# Tuning a minibinder against a HIT family protein

The target is a HIT family protein from Flavobacteriales.

Target sequence: MTSIFSKIVKNELNCFKIHEDKNHLAFLDIRPNTKGHTLCIPKKENDYIFDLSEKEFLDLMKFARIVAVGLKKVIDCSRIAISVVGLEINHTHIHLIPINSMDDLNFNYNVSFSEEEMKNIAEKIKDSISY

Starting minibinder sequence: MEYELLERLKLVEEEGGKKYVYVLEVYRADGELYLYQLSRVYKNGKVIKEFKRPISKAAKWQVNMLKLQFIILKEDNPDYDLEIEKVEPID

Every structure and binding outcome described here comes from computational prediction, not from measurement.

## Trial 1: What does Y22F/L35I/L66A/L73Y do?

Prediction: The combination is damaging relative to the starting design. Binder F22 lacks the hydroxyl that hydrogen-bonded to target N90, and A66 on the binder's helix no longer reaches target I30 and R31. Y73 trades target I4 and K7 for M1, while I35 keeps its contact with target R31. Any of these losses could contribute.

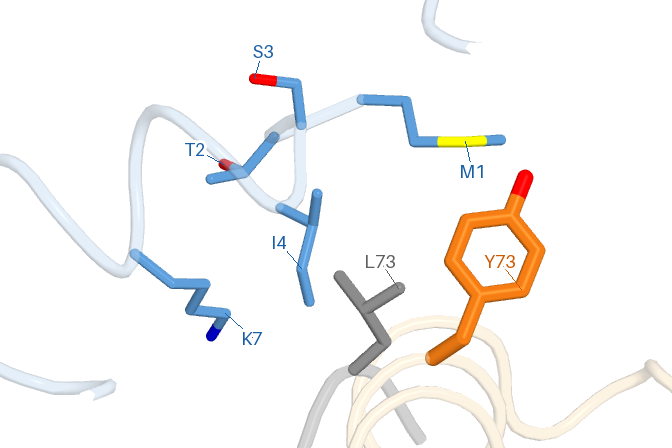
L73Y near target M1, I4 and K7, with the old side chain gray, the new one orange and target residues blue. Dashes in these pictures mark polar contacts in a single prediction; the text goes by what most predictions agree on, which may be fewer bonds.

## Trial 2: Does P54A make a difference?

Prediction: P54A is tolerated, with no clear change, so the starting design remains the running best. In this binder loop, alanine rests against target N108 as proline did and adds a backbone hydrogen bond to it. That bond alone appears insufficient to help.

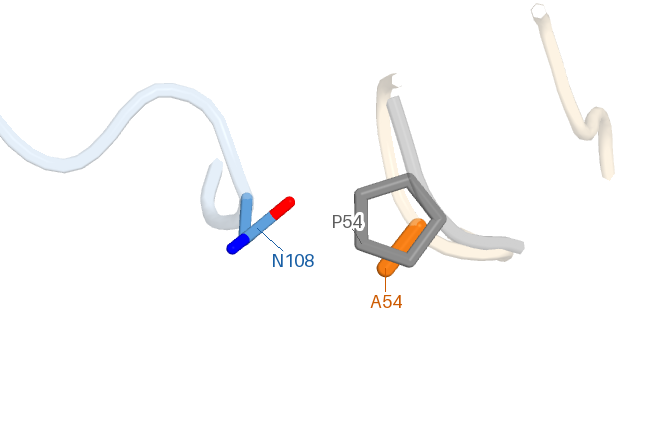
P54A beside target N108.

## Trial 3: How does L35A/S39T fare?

Prediction: The pair is advantageous and becomes the running best. On the binder's third strand, A35 swaps side-chain packing against target R31 for a backbone hydrogen bond. T39 still touches target E88, without serine's hydrogen bond, and binder R53 gains a salt bridge to E88. The new polar contacts may outweigh the losses, which include the links from binder Y22 and K49 to target N90 and D47, respectively.

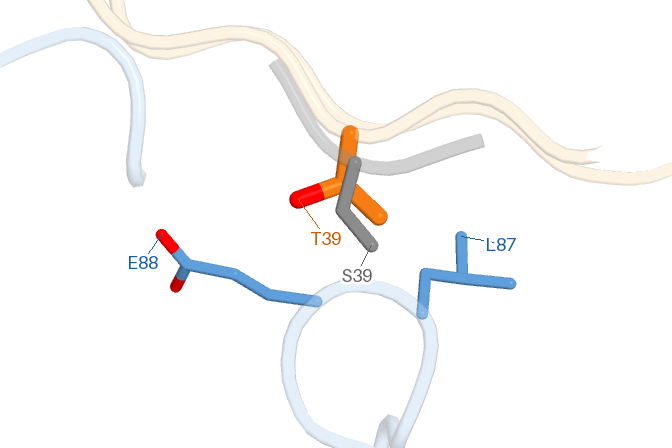
S39T with target L87 and E88.

## Trial 4: What about P54G?

Prediction: This replacement is advantageous and is carried forward. Where proline leaned on target N108, the glycine backbone hydrogen-bonds to both R31 and N108. Next door, binder R53 gains a salt bridge with target D29 and a hydrogen bond to the R31 backbone. Since alanine brought no benefit earlier, glycine's flexibility or lack of a side chain probably lets the loop settle closer.

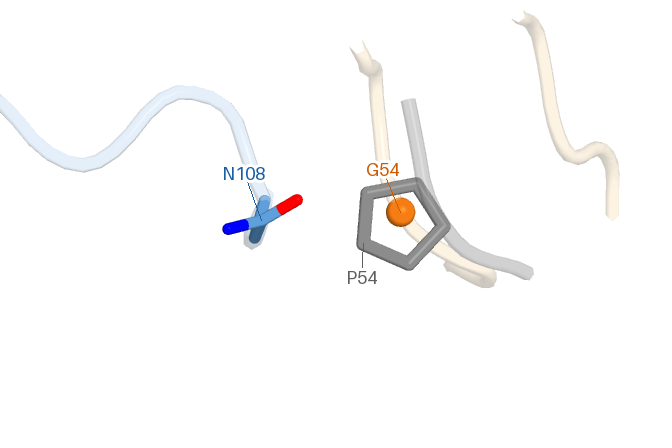
P54G next to target N108.

## Trial 5: What comes of E13K/A58V/I72T/N77D?

Prediction: Together these are advantageous, and all four join the running best. On the helix, T72 touches target K7 and L13, where isoleucine in the previous design reached only K7. K13 keeps glutamate's contact with target M1, which binder Y20 now also meets. V58 only grazes the target and D77 has no stable partner, so the contacts single out no cause.

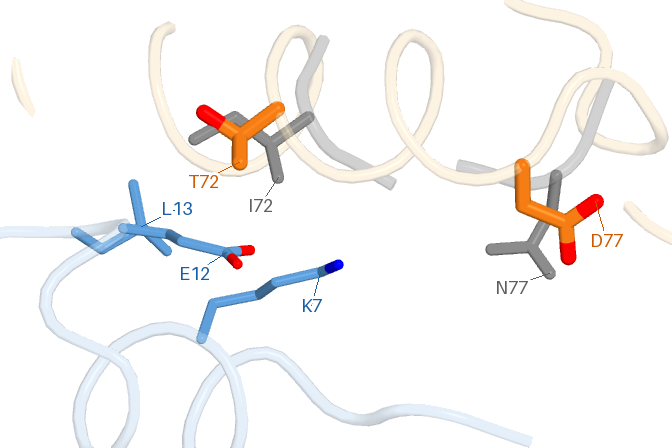
I72T/N77D with target K7, E12 and L13.

## Trial 6: What happens with K49R/E50L/F51A/G54Y?

Prediction: The set is severely damaging. No reliable bound arrangement emerges, so the new contacts are unknown. In the running best, K49 engages target G86 and L87, F51 covers target L87, E88 and F107, and G54 bonds to target R31 and N108. Removing the ring or crowding the loop could plausibly disrupt this edge.

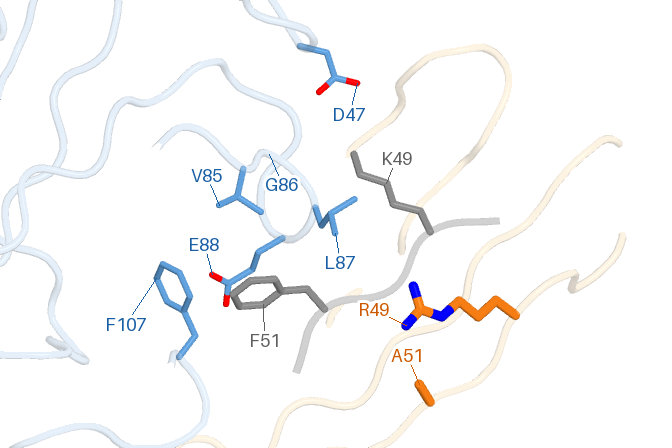
F51A/K49R laid onto the earlier design's pose, near target D47, G86, L87, E88 and F107.

## Trial 7: How does Q37V/E50D compare?

Prediction: This pair is damaging. On the third strand, valine cannot reproduce glutamine's side-chain hydrogen bond to target R31. Binder position 50 merely brushes target L87 with either acid, making Q37V the likelier cause, though it is not isolated.

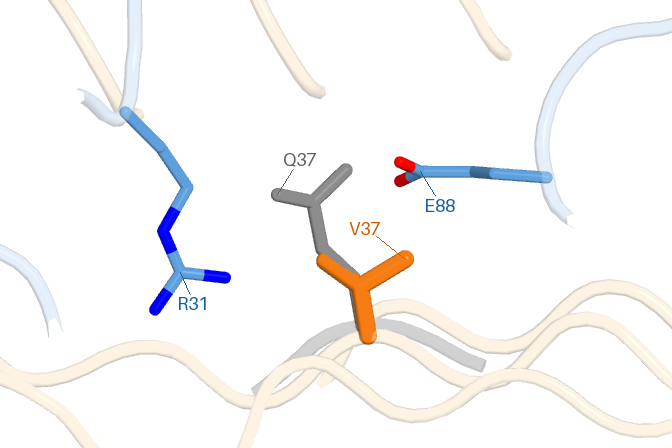
Q37V with target R31 and E88.

## Trial 8: What is the effect of G54P/L73I/D76P/E85Y?

Prediction: These replacements are severely damaging. Restoring proline at 54 removes the backbone bonds to target R31 and N108, and binder R53 loses target D29. On the helix, I73 lets go of target I4, while P76 forfeits the salt bridge to target K7 and may distort the backbone. Binder position 85 has no stable target contact either way.

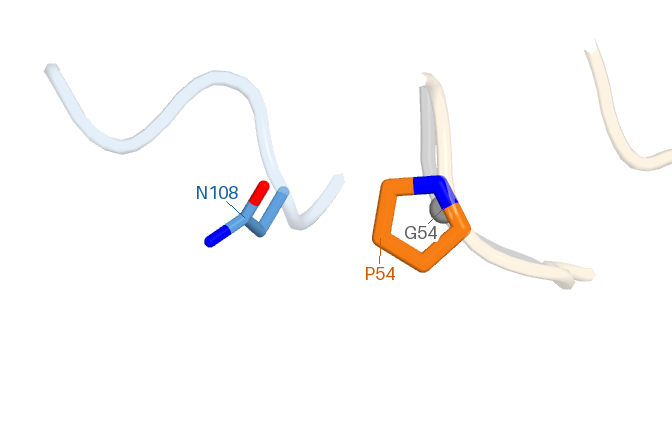
G54P alongside target N108.

## Trial 9: What does G54I do?

Prediction: G54I alone is severely damaging. The loop keeps its backbone bond to target N108 but loses the one to R31. Binder R53 gives up target D29 and sits near the similarly positive R31, and binder A59 loses its bond to target S112. A branched side chain seems to unsettle the whole loop.

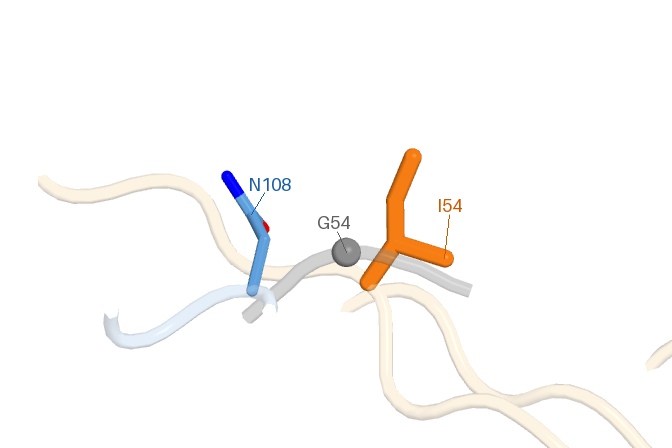
G54I near target N108.

## Trial 10: Where does Y36H/K49H/S56F/L68F lead?

Prediction: The result is severely damaging. Binder F56 lies against several target residues but sacrifices serine's hydrogen bonds to target R31 and N110. H49 loses lysine's bond to target G86, and binder A35 and G54 lose theirs to R31. H36 has no stable contact, and F68 still meets target L13. Added packing apparently cannot replace the polar network.

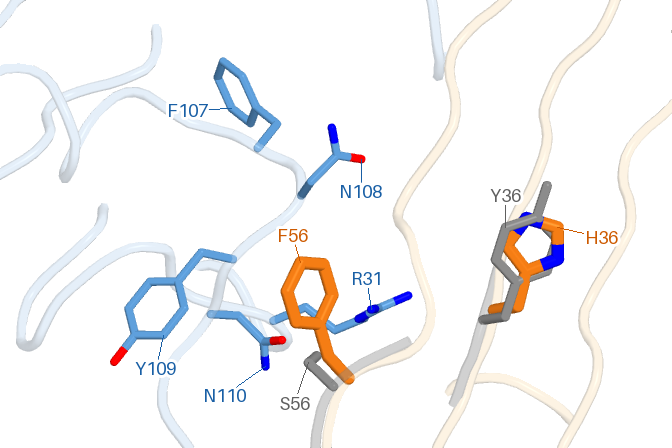
S56F/Y36H with target R31 and F107 through N110.

## Trial 11: How about Q37W/K49V/V58R/Q69L?

Prediction: Combined, they are severely damaging. W37 reaches more of the target than glutamine did, and L69 adds target L13. However, R58 brings positive charge close to target R31, V49 loses the bond to target G86, and binder A35 and R53 lose their hydrogen bonds with R31. Disturbing that arginine's surroundings may outweigh the extra contact.

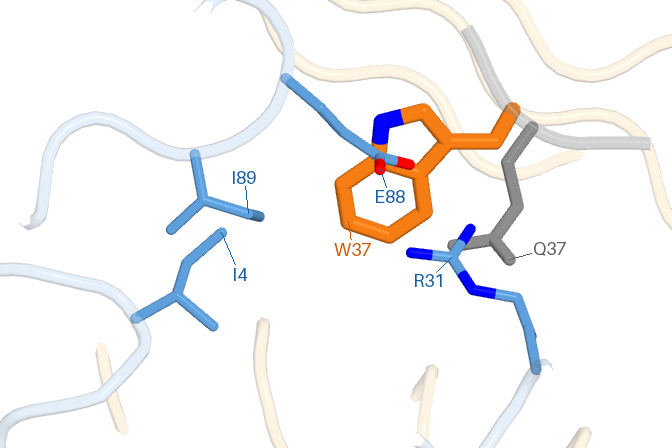
Q37W among target I4, R31, E88 and I89.

## Trial 12: What follows from F51V/L68V?

Prediction: The two valines are damaging. On the fourth strand, V51 retains target L87 and E88 but falls short of F107. On the helix, V68 only skims target L13, which leucine packed against. Either shortened side chain could be responsible.

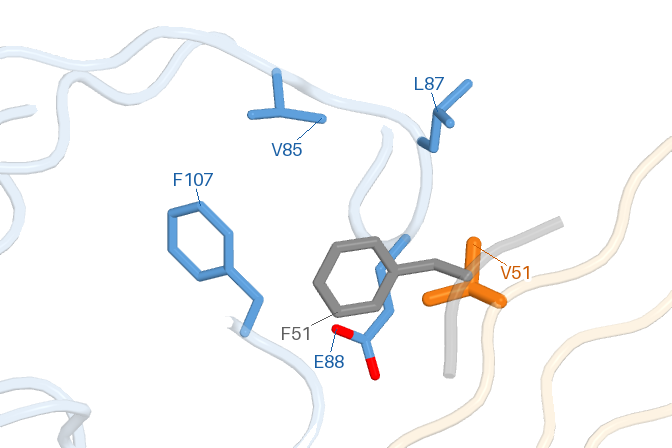
F51V with target V85, L87, E88 and F107.

## Trial 13: How does W61Y/L66W turn out?

Prediction: This pair of helix replacements is damaging. Y61 preserves the hydrogen bond to the backbone of target F113, but its smaller ring loses target I30 and M118. W66 touches target I30 and R31, as leucine did. Reduced packing at 61 is a plausible cause, although bulk at 66 may also matter.

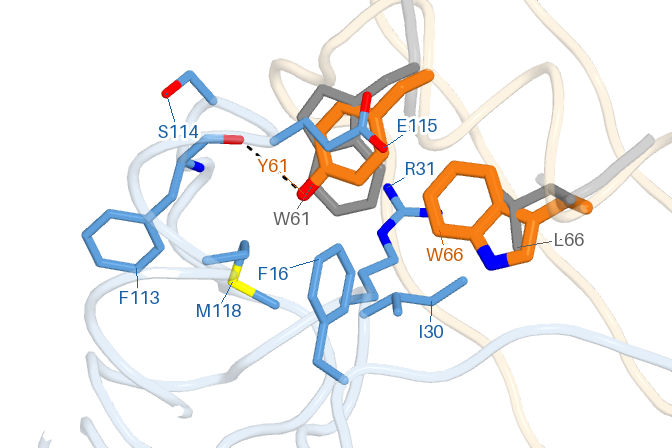
W61Y/L66W with target F16, I30, R31, F113, E115 and M118.

## Trial 14: What does E15M/Y36L/G54F/I55K change?

Prediction: The group is damaging. F54 rests on target N108 but lacks glycine's bond to R31, and binder R53 loses its salt bridges to target D29 and E88. The other replacements remove only glancing contacts. The penalty is smaller than for G54I, so size at 54 may not be the whole story.

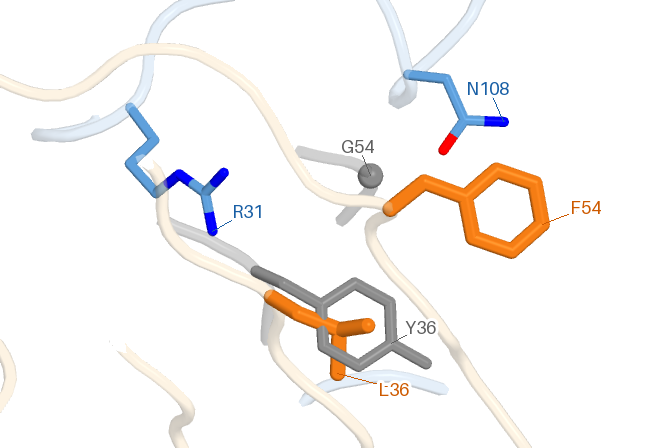
G54F/Y36L near target R31 and N108.

## Trial 15: What does F51V do by itself?

Prediction: F51V is damaging even with binder L68 intact. Contact with target F107 disappears again, as do the links from binder T39 to target E88 and from binder R53 to target D29. New backbone hydrogen bonds nearby do not appear to make up for the missing ring.

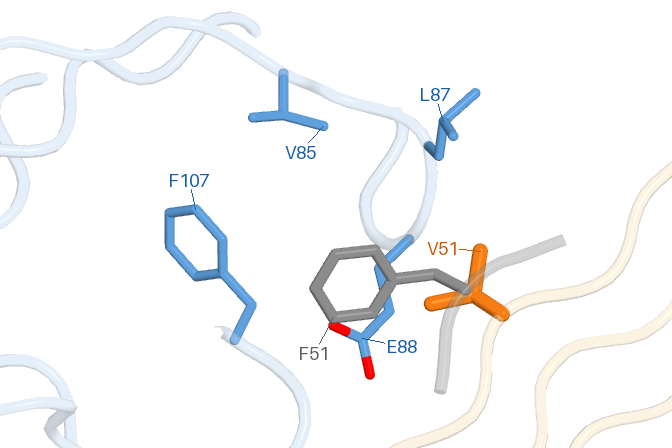
F51V near target V85, L87, E88 and F107.

## Trial 16: How does W61R fare?

Prediction: Arginine here is severely damaging. Tryptophan spans target F16, I30, S114, E115 and M118 and hydrogen-bonds to the F113 backbone. Arginine keeps only E115, with which it forms a salt bridge. A charge pair is probably a poor substitute for a broad ring on this largely hydrophobic patch.

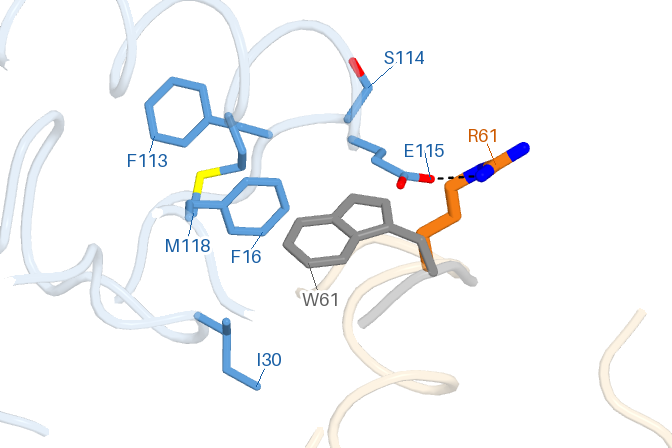
W61R with target F16, I30, F113, S114, E115 and M118.

## Trial 17: What happens with A35K/K57M?

Prediction: Together the replacements are damaging. K35 hydrogen-bonds to target N110, and the M57 backbone bonds to target N110 and S112. Yet binder positions 35, 53 and 54 all lose hydrogen bonds with target R31, and R53 loses target D29. A long, positive lysine beside R31 may be the disturbance.

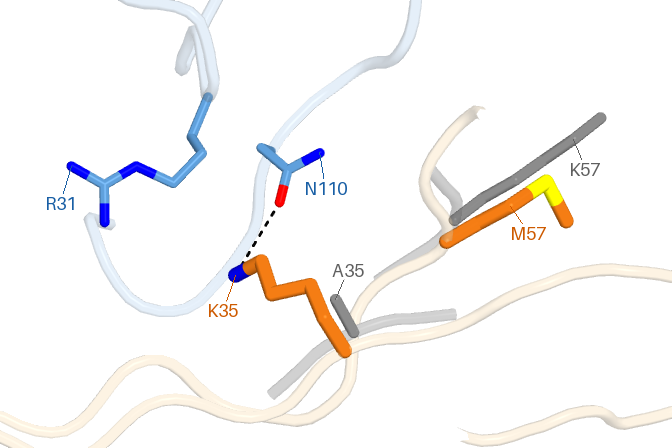
A35K/K57M beside target R31 and N110.

## Trial 18: How does F51L compare?

Prediction: F51L is damaging. Like valine, leucine holds target L87 and E88 but misses F107. Hydrophobicity alone therefore seems insufficient, and phenylalanine's reach or aromatic surface is probably what counts.

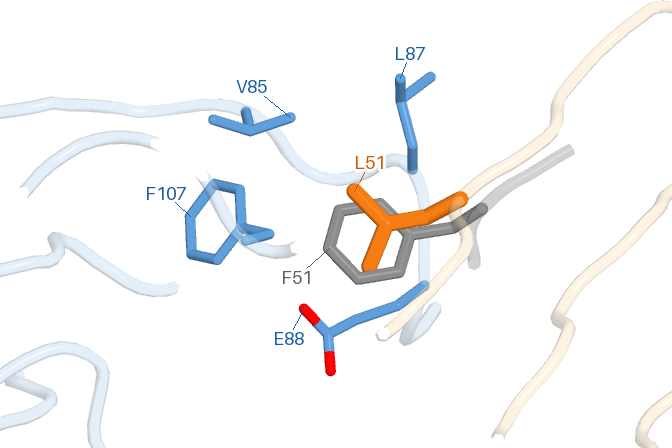
F51L with target V85, L87, E88 and F107.

## Trial 19: What is the effect of L68Q?

Prediction: L68Q is tolerated, with essentially no change, and is not carried forward. Glutamine lies against target L13 as leucine does, and binder M65 adds contact with target N14. This helix position apparently does not require a strictly hydrophobic side chain.

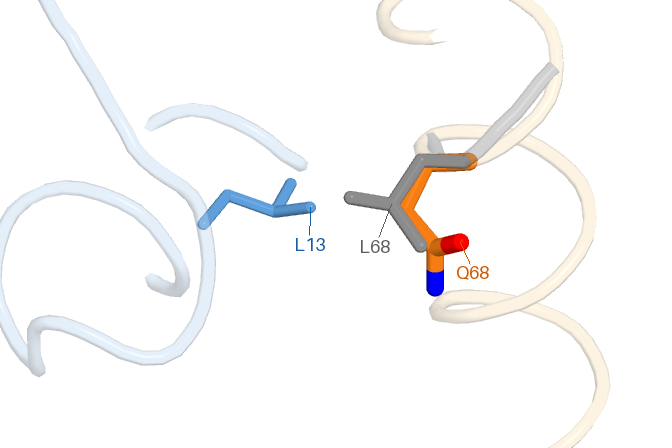
L68Q beside target L13.

## The best design: E13K/L35A/S39T/P54G/A58V/I72T/N77D

The overall best is the design from trial 5, which also carries the replacements from trials 3 and 4. It is predicted to be far better than the start, with a confidently modelled interface.

Final sequence: MEYELLERLKLVKEEGGKKYVYVLEVYRADGELYAYQLTRVYKNGKVIKEFKRGISKVAKWQVNMLKLQFITLKEDDPDYDLEIEKVEPID

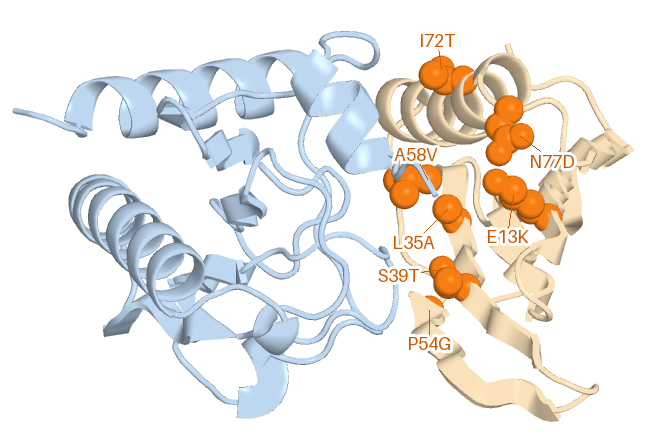
The final complex, with the target pale blue, the binder pale orange and side chains that differ from the start as orange spheres.

## What this target wants from a binder

The predictions favor a close polar fit around target R31. Glycine at binder position 54 is the clearest single gain, offering backbone bonds to target R31 and N108 while binder R53 bridges target D29 and E88. A small A35 and hydrogen-bonding Q37 and S56 complete the binder's network, though their support comes from combined replacements.

They also favor two aromatic anchors: binder W61 on the patch formed by target F16, I30 and M118, and binder F51 reaching target F107. Binder K49, L66, L73 and D76 make further contacts whose individual value is untested, while position 68 accepts leucine or glutamine.

The changes to avoid, on these predictions, are shrinking either anchor or removing its ring, placing proline or a bulky residue at 54, and probably adding positive charge or bulk near target R31. In these models, extra contact does not pay when it costs the hydrogen bonds around that arginine.